User: The target is a DUF3783 domain-containing protein from Clostridium, and the binder is a nanobody.

Target: MDLINEKVILAYGLTGADEEKFNDLLVKQNILPCRVIKKNMGNVTIREVLRDVKKTEGNSELPNEKLLIFSNFADKELYELIDDIRQIKSSDTILAAVTPTSINWTVSYLMHHLIAEREAYKKSK

Starting design: QLQLVESGGGLVQAGGSMRLSCAASRNTANAAVGWHRQAPGKQRELVAKIFYSFTDYADSVKGRFTISRDNTKNTVYLQMNSLKVEDTAVYYCAAVAIVNDREYWGQGTQVTVSS

Structure prediction before any mutation:
Amino acid sequence: MDLINEKVILAYGLTGADEEKFNDLLVKQNILPCRVIKKNMGNVTIREVLRDVKKTEGNSELPNEKLLIFSNFADKELYELIDDIRQIKSSDTILAAVTPTSINWTVSYLMHHLIAEREAYKKSK
Amino acid sequence: QLQLVESGGGLVQAGGSMRLSCAASRNTANAAVGWHRQAPGKQRELVAKIFYSFTDYADSVKGRFTISRDNTKNTVYLQMNSLKVEDTAVYYCAAVAIVNDREYWGQGTQVTVSS
Repeated sequence: MDLINEKVILAYGLTGADEEKFNDLLVKQNILPCRVIKKNMGNVTIREVLRDVKKTEGNSELPNEKLLIFSNFADKELYELIDDIRQIKSSDTILAAVTPTSINWTVSYLMHHLIAEREAYKKSK
Repeated sequence: QLQLVESGGGLVQAGGSMRLSCAASRNTANAAVGWHRQAPGKQRELVAKIFYSFTDYADSVKGRFTISRDNTKNTVYLQMNSLKVEDTAVYYCAAVAIVNDREYWGQGTQVTVSS
């Protein structure tokens, strides 16, 4: 079975109340539980995470961030889901969609890219 | 910081057409972008929105207005056809980038529809 063609949410760094609120939303929306990215998965590609590849040896550590990545959602469904998530998530949780380009990136590369994008939107020095 | 600049507004006769542009200072391909309008004495209302290929419209403009995006120019458009006097308002472009959850707003452009 090729899981990259199914709707998947990848989650990193959510804990406590944020995790509980997110899980409650997924149950309400009848969405399957998300796949968890671990701190030591920095060199795993997004495609490998979607395929549930267990590859932790020699991996880099990921930064302290909260991240939700959405794969294979229809645009309307994604828009509505993201709107709901924004009402319950902490302000520092990064949201992103998997693209044909980013699916081939490592988690570390994608995360640093997203952090840079967030910082660029905030500053114009 | 993301800056949005609206253009294309002005005076137009009822039944006419007009296209608004929202030029962004940075790539908004991963943002939800919307056109809002505020008529004198009224609350601001969402008119049209675009997120990737998903578009949606307020009932009052459905079939008359079309939102589109050109990511190579960092610009979102609102094509307004069959304009009515009730469409008279200041039109604002707004964007919500998914990575930082912030709303960014333009300063608006006046659209005046005369009978």

How does this design sit on the target?

Advisor: Every structure and outcome here reflects a computational prediction, not a lab result. Numbering runs sequentially along each chain, without an antibody scheme.

The binder's CDR2 lies against a target helix, with Phe51 on its Leu78 and Tyr79, Phe54 across Asp75, Lys76 and Tyr79, and Tyr52 and Ser53 at Asp75. In CDR3, Ile98 and Val99 reach the target strand from Ile94 to Ala96, while Asp101 forms salt bridges with target Arg86 and Lys89. The binder's Leu2, Asn27, Ala97 and Tyr104 gather around target Tyr121.

Each step changes the best design so far, called the parent sequence.

User: Is the F54N/I98F/Y104M version a better binder than the parent sequence?

Advisor: No, it is predicted to be far poorer. The binder gives up aromatic rings against target Tyr79 and Tyr121 and adds bulk where Ile98 meets the target strand. No reliable pose emerges, and the three effects cannot be separated.

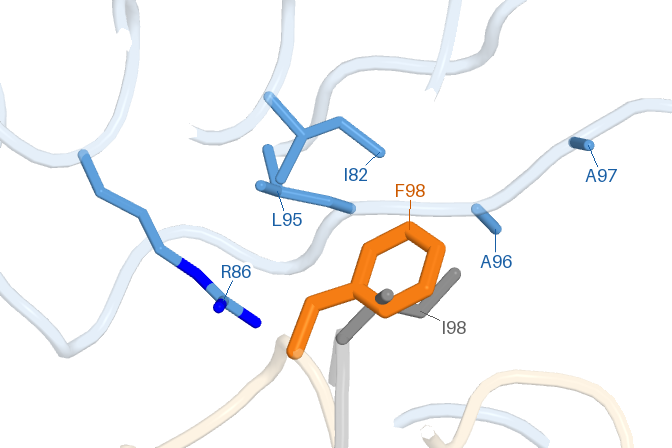
I98F beside target Ile82, Leu95 and Ala96, with the old side chain gray, the new one orange and target residues blue. The close-ups each come from a single predicted structure, whose polar contacts are dashed; the text counts only contacts that most of the models share.

User: Rank S53H against the parent sequence: which binds more strongly?

Advisor: Neither; they look equivalent in the prediction, so the parent stays. Histidine loses serine's side-chain hydrogen bond to target Asp75 but keeps the backbone one, suggesting that the hydroxyl is dispensable.

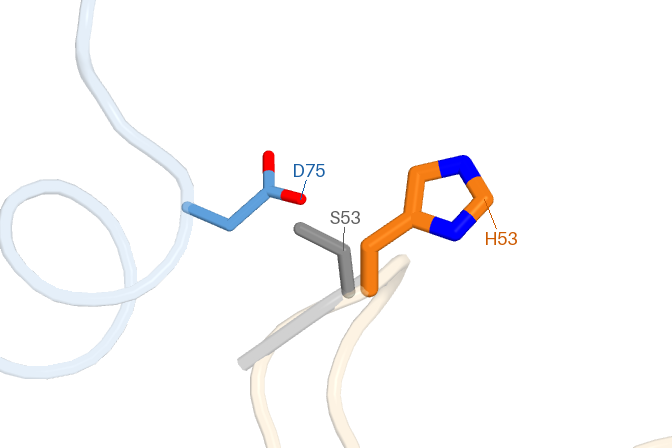
S53H beside target Asp75.

User: What is the expected affinity change for R26K/F51Y/S53D?

Advisor: A large decrease, with no dependable placement of the binder. Aspartate may repel target Asp75, to which serine hydrogen-bonds, and tyrosine brings a polar group toward target Leu78. This step isolates neither from R26K.

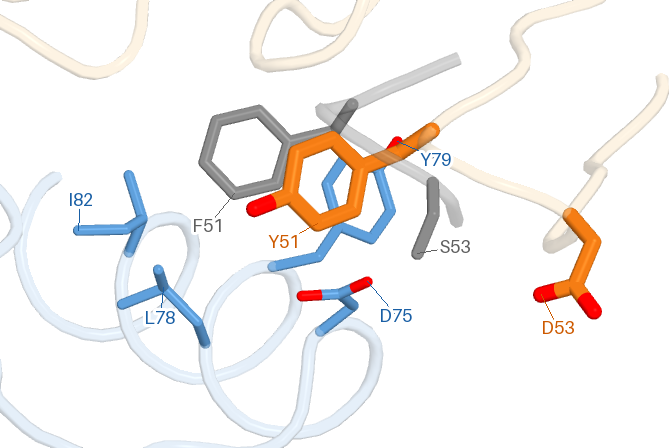
F51Y and S53D near target Asp75, Leu78 and Tyr79.

User: Does R26K/N30Y/F54M make a better binder?

Advisor: No, predicted binding is much poorer, and the pose is uncertain. In the parent, Arg26 rests on target Ala120 and Asn30 only grazes target Glu117. Losing the binder's flat Phe54 ring against the helix is one plausible cause.

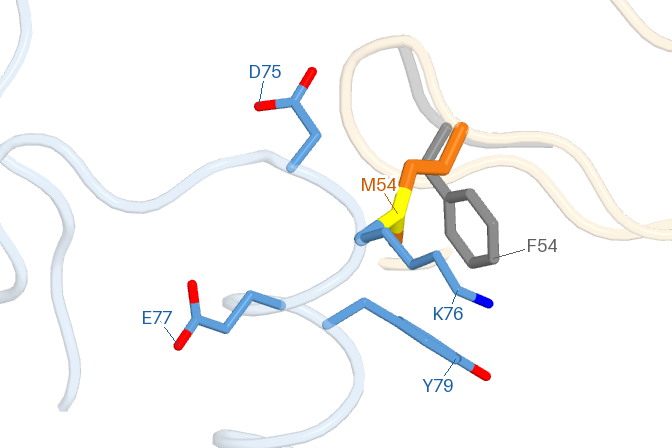
F54M near target Asp75, Lys76 and Tyr79.

User: Which binds more strongly, K49V or the parent sequence?

Advisor: They are predicted to be on par, so Lys49 stays. Both side chains touch target Tyr79, which apparently needs no positive charge here. Binder Tyr52 loses contact with target Ala97 at no evident cost.

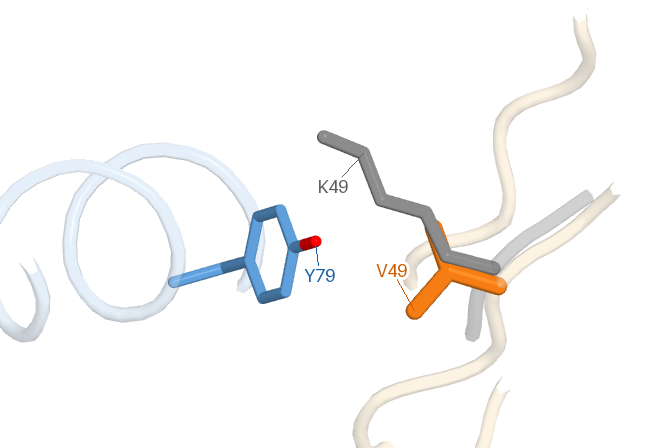
K49V beside target Tyr79.

User: How is affinity expected to change with A97W?

Advisor: A decrease is predicted. Tryptophan keeps alanine's backbone bond to target Arg86 and its packing on target Tyr121, and adds a hydrogen bond to that tyrosine. Binder Ile98 and Asn100 gain contacts too, so the contacts do not explain the loss.

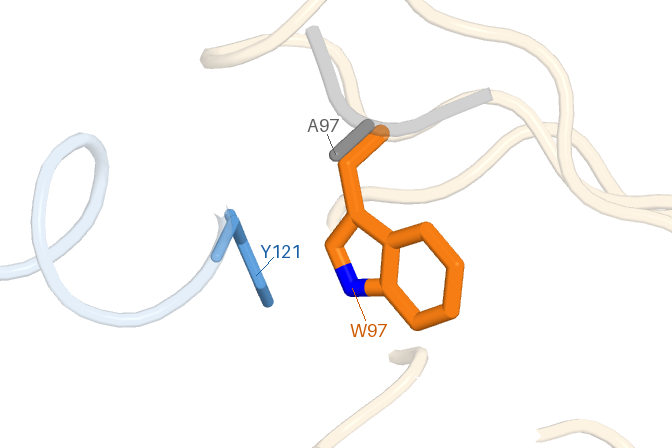
A97W beside target Tyr121.

User: Is F51Y alone better than the parent sequence?

Advisor: No, it is modelled as a far poorer binder, without a trustworthy pose. Binder Phe51 sits against target Leu78 and Tyr79, where an added hydroxyl may lack room or a bonding partner. This change alone could account for the R26K/F51Y/S53D result.

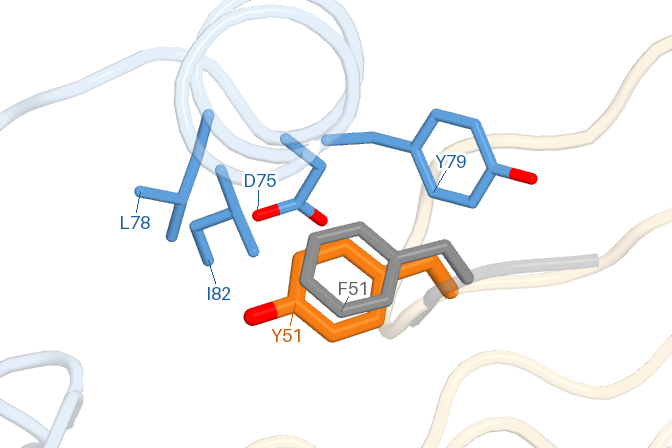
F51Y near target Leu78, Tyr79 and Ile82.

User: How does N30K/Y52H rank against the parent sequence?

Advisor: The parent is predicted to bind much more strongly. Its Tyr52 touches target Asp75 and Ala97, a space that the smaller histidine may fill poorly. The variant cannot be placed reliably, however, and N30K may share the blame.

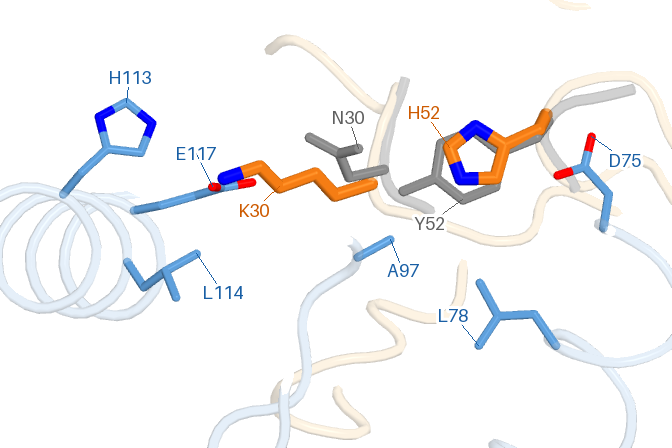
Y52H and N30K laid onto the parent's pose, near target Asp75, Ala97 and Glu117.

User: What affinity change is expected for N27I/F51R/N100Y?

Advisor: A large drop, with no settled pose. The parent's Asn27 makes a backbone hydrogen bond to target Tyr121, which its Asn100 only brushes. Putting a charge into binder Phe51's hydrophobic site is a likely problem, though it is not tested alone.

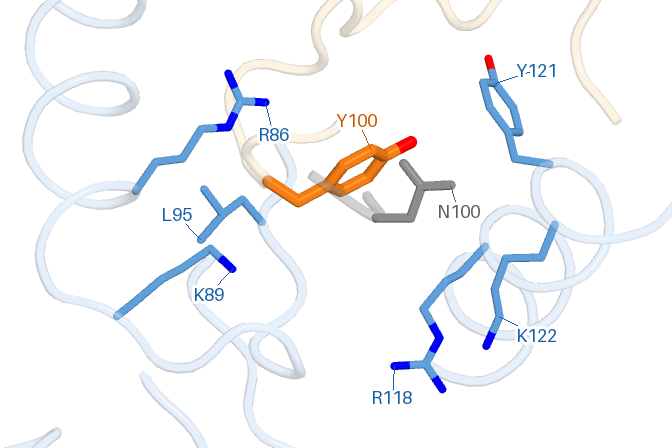
N100Y laid onto the parent's pose, near target Arg118, Tyr121 and Lys122.

User: Is the F54W version a better binder?

Advisor: Yes, it is predicted to bind better, and it becomes the parent sequence. Tryptophan lies on the same target residues as phenylalanine: Asp75, Lys76 and Tyr79. Its broader ring system probably covers this helix surface more fully, including the nonpolar stem of the lysine.

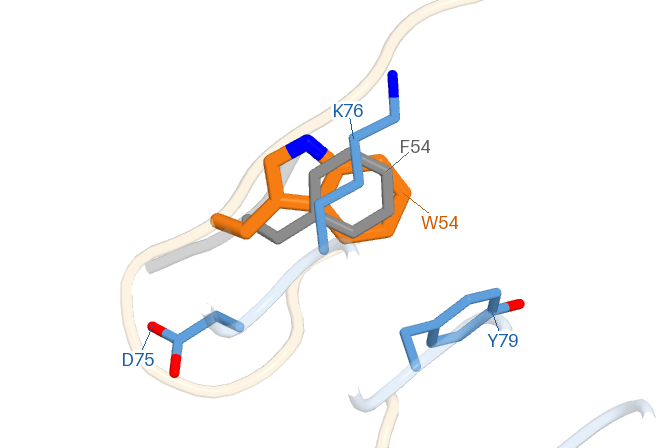
F54W beside target Asp75, Lys76 and Tyr79.

User: Rank I98V/R102D against the parent sequence.

Advisor: The variant is predicted to be stronger, and both changes carry forward. Binder Val98 keeps isoleucine's packing on target Ile82, Leu95 and Ala96 and adds a backbone hydrogen bond to target Arg86. Binder Gln1, Phe51 and Val99 gain contacts with target Ser124, Asp75 and Leu114, respectively.

Binder position 102 stays at the rim, skimming target Lys122 before and Lys123 after. A negative charge may suit those lysines better, but this step cannot divide the credit.

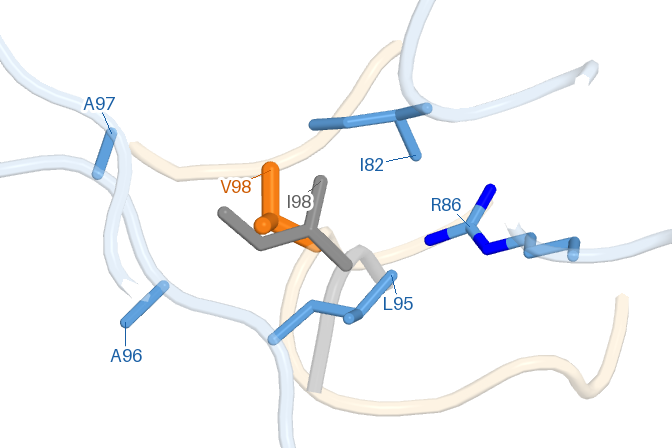
I98V near target Ile82, Arg86, Leu95 and Ala96.

User: What is the expected affinity change for N30H/V96R/A97P?

Advisor: An increase, making this the new parent sequence. Binder Pro97 keeps alanine's contacts with target Arg86 and Tyr121 and may stiffen the loop. Binder Arg96 packs against Arg86 despite their like charges, where valine hardly reaches, while position 30 remains peripheral.

Binder Leu2 gains a backbone bond with target Tyr121 and binder Val99 packs against that tyrosine, though Gln1 loses its bond to target Ser124. The gain belongs to the three changes together.

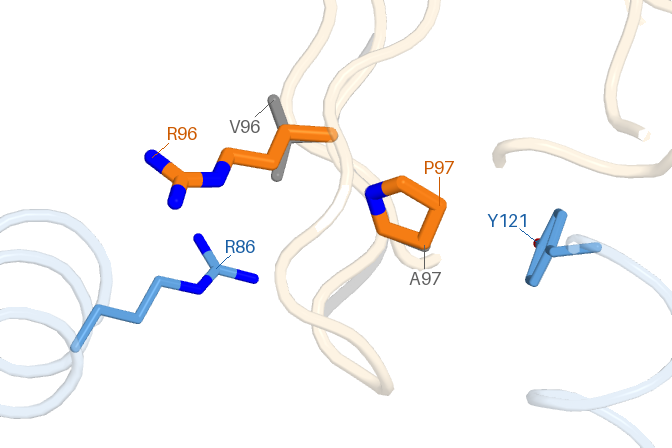
A97P and V96R near target Arg86 and Tyr121.

User: Does R26V/Y52I/S53I bind better than the parent sequence?

Advisor: No, its computed binding is far poorer. Binder Val26 touches target Tyr121 but lacks arginine's hydrogen bond and packing with Ala120. Both isoleucines still meet target Asp75, without serine's side-chain bond. Binder Tyr104 also loses its bond to target Tyr121. Together these losses seem to outweigh a new salt bridge from binder Arg96 to target Asp83.

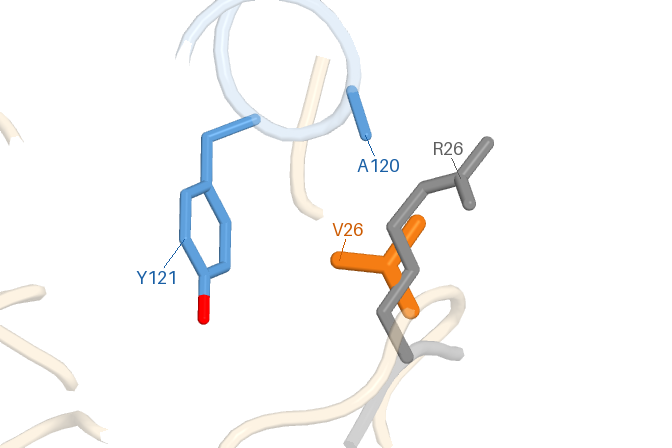
R26V near target Ala120 and Tyr121.

User: Which is stronger, R26F/W54V/Y104W or the parent sequence?

Advisor: The parent, by a wide predicted margin. The variant has no convincing pose. It replaces two side chains that hydrogen-bond to the target backbone at Ala120 and Tyr121, and trades the broad Trp54 for a small valine. Any of these could hurt.

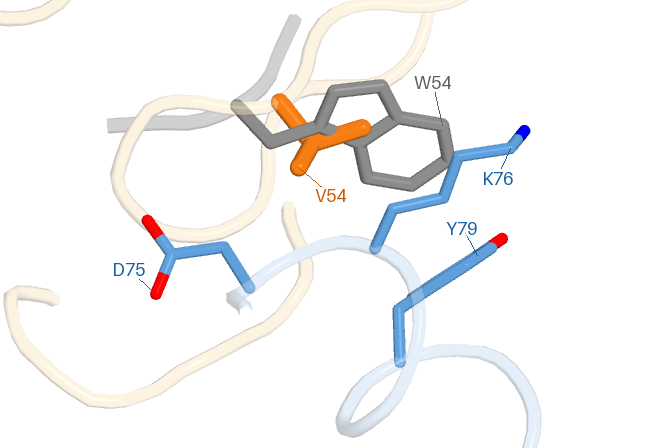
W54V near target Asp75, Lys76 and Tyr79.

User: What is P97L expected to do to affinity?

Advisor: It is predicted to lower it. Leucine retains proline's contacts with target Arg86 and Tyr121, and binder Arg96 gains a salt bridge to target Asp83. However, Tyr121 loses its backbone bond with binder Leu2 and its packing with binder Val99. Taken with A97W, this suggests that the position needs a compact residue.

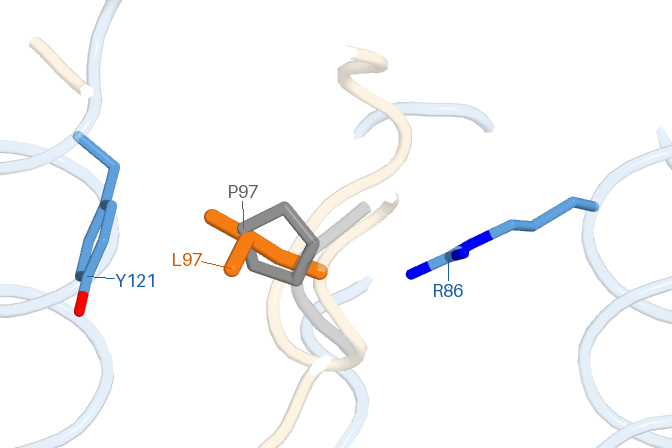
P97L near target Arg86 and Tyr121.

User: Is R26K/R96K/Y104K a better binder than the parent sequence?

Advisor: No, it is predicted to be poorer. On the binder, Lys26 loses arginine's hold on target Ala120, Lys96 scarcely reaches target Arg86, and Lys104 gives up tyrosine's packing and hydrogen bond with target Tyr121. Leu2's backbone bond also goes. A looser grip around Tyr121 is a reasonable explanation.

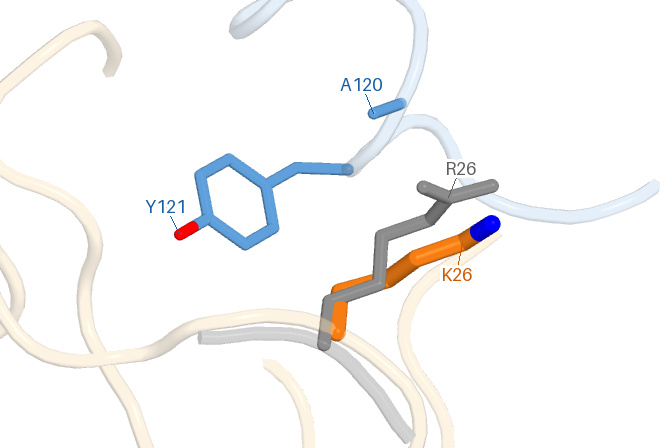
R26K near target Ala120 and Tyr121.

User: Where does R96K/V98I/N100I rank against the parent sequence?

Advisor: About level in predicted strength, so the parent stays. Binder Ile100 keeps asparagine's backbone bond and adds packing on target Arg118, Tyr121 and Lys122, while Ile98 matches valine's contacts. Meanwhile, binder Lys96 leaves target Arg86, and binder Leu2 and Arg26 each lose an interaction with Tyr121. Gains and losses may cancel.

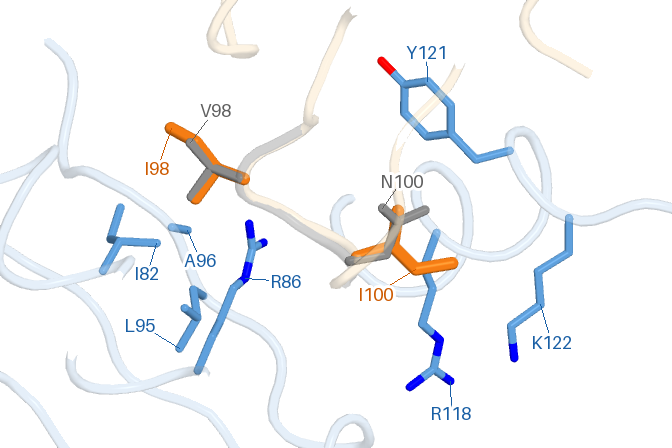
V98I and N100I near target Ile82, Leu95, Arg118 and Tyr121.

User: What is the expected affinity change for T28D/D102E?

Advisor: A decrease. Binder Asp28 packs and hydrogen-bonds with target Tyr121, which threonine only grazes, while Glu102 loses aspartate's faint contact with target Lys122. Binder Arg26 lets go of target Ala120, and Leu2 loses its backbone bond, perhaps costing more than the new contact returns.

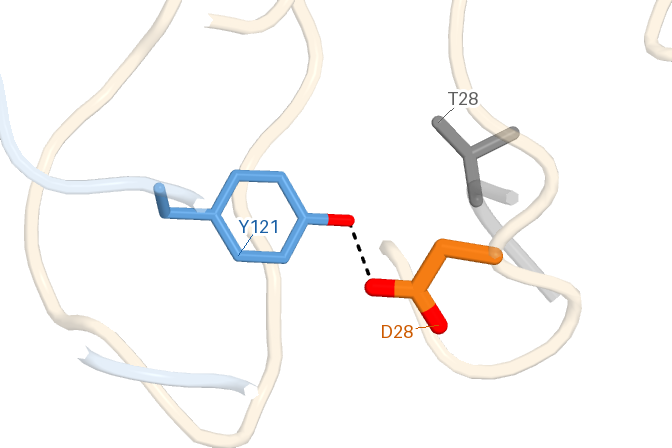
T28D beside target Tyr121.

User: Is V98I alone a better binder than the parent sequence?

Advisor: No, they are predicted to be on par, so Val98 stays. Isoleucine keeps the packing on target Ile82 and Leu95 and the backbone bond to Arg86, and also reaches target Ala96. Either residue seems to fit, hinting that R102D matters in the earlier I98V/R102D gain, although the surrounding sequence differs.

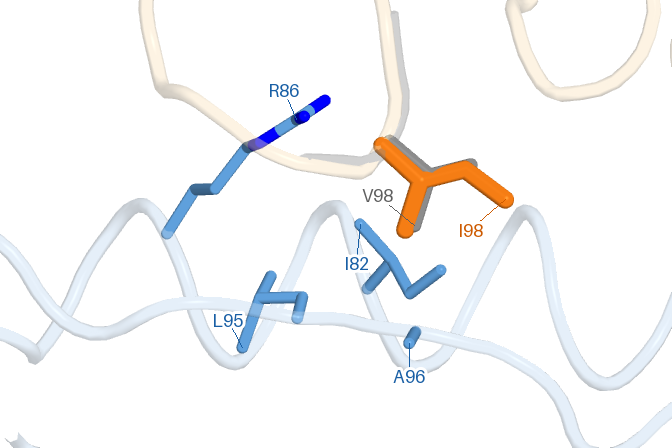
V98I near target Ile82, Arg86, Leu95 and Ala96.

User: Which design is best overall?

Advisor: The one carrying N30H/F54W/V96R/A97P/I98V/R102D. It is predicted to bind far better than the start, with a confidently modelled interface.

Final design: QLQLVESGGGLVQAGGSMRLSCAASRNTAHAAVGWHRQAPGKQRELVAKIFYSWTDYADSVKGRFTISRDNTKNTVYLQMNSLKVEDTAVYYCAARPVVNDDEYWGQGTQVTVSS

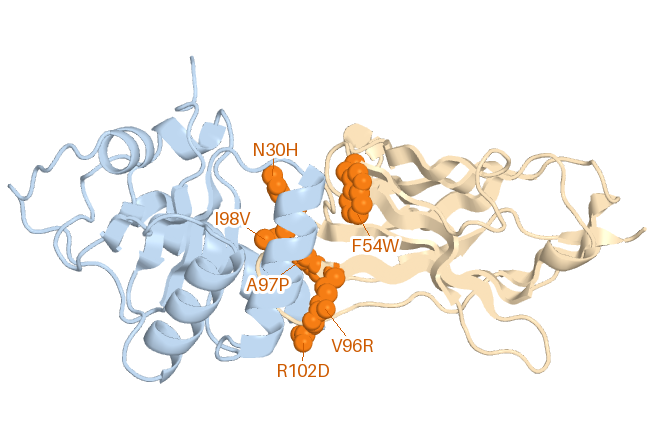
The final complex, with the target pale blue, the binder pale orange and side chains that differ from the start as orange spheres.

User: What does this target want from a binder?

Advisor: Along the target helix from Asp75 to Tyr79, the predictions favor aromatic rings: phenylalanine at binder position 51 and tryptophan at 54, both supported by single changes. Binder positions 49 and 53 are more tolerant, accepting valine and histidine, respectively.

In CDR3, they favor a compact residue such as proline at 97, and valine or isoleucine at 98 against target Ile82 and Leu95. The loop holds target Arg86 through backbone hydrogen bonds and a salt bridge from binder Asp101. Aspartate at 102 may help near the target's lysines.

Around target Ala120 and Tyr121, they favor keeping the packing and hydrogen bonds of binder Leu2, Arg26 and Tyr104, though that evidence is indirect or comes from combined changes.

They argue against a hydroxyl at binder position 51 and bulk at 97 and, less certainly, against a charge at 51 or a nonaromatic residue at 54. Extra contacts alone do not ensure stronger predicted binding, especially when existing ones around target Tyr121 are lost.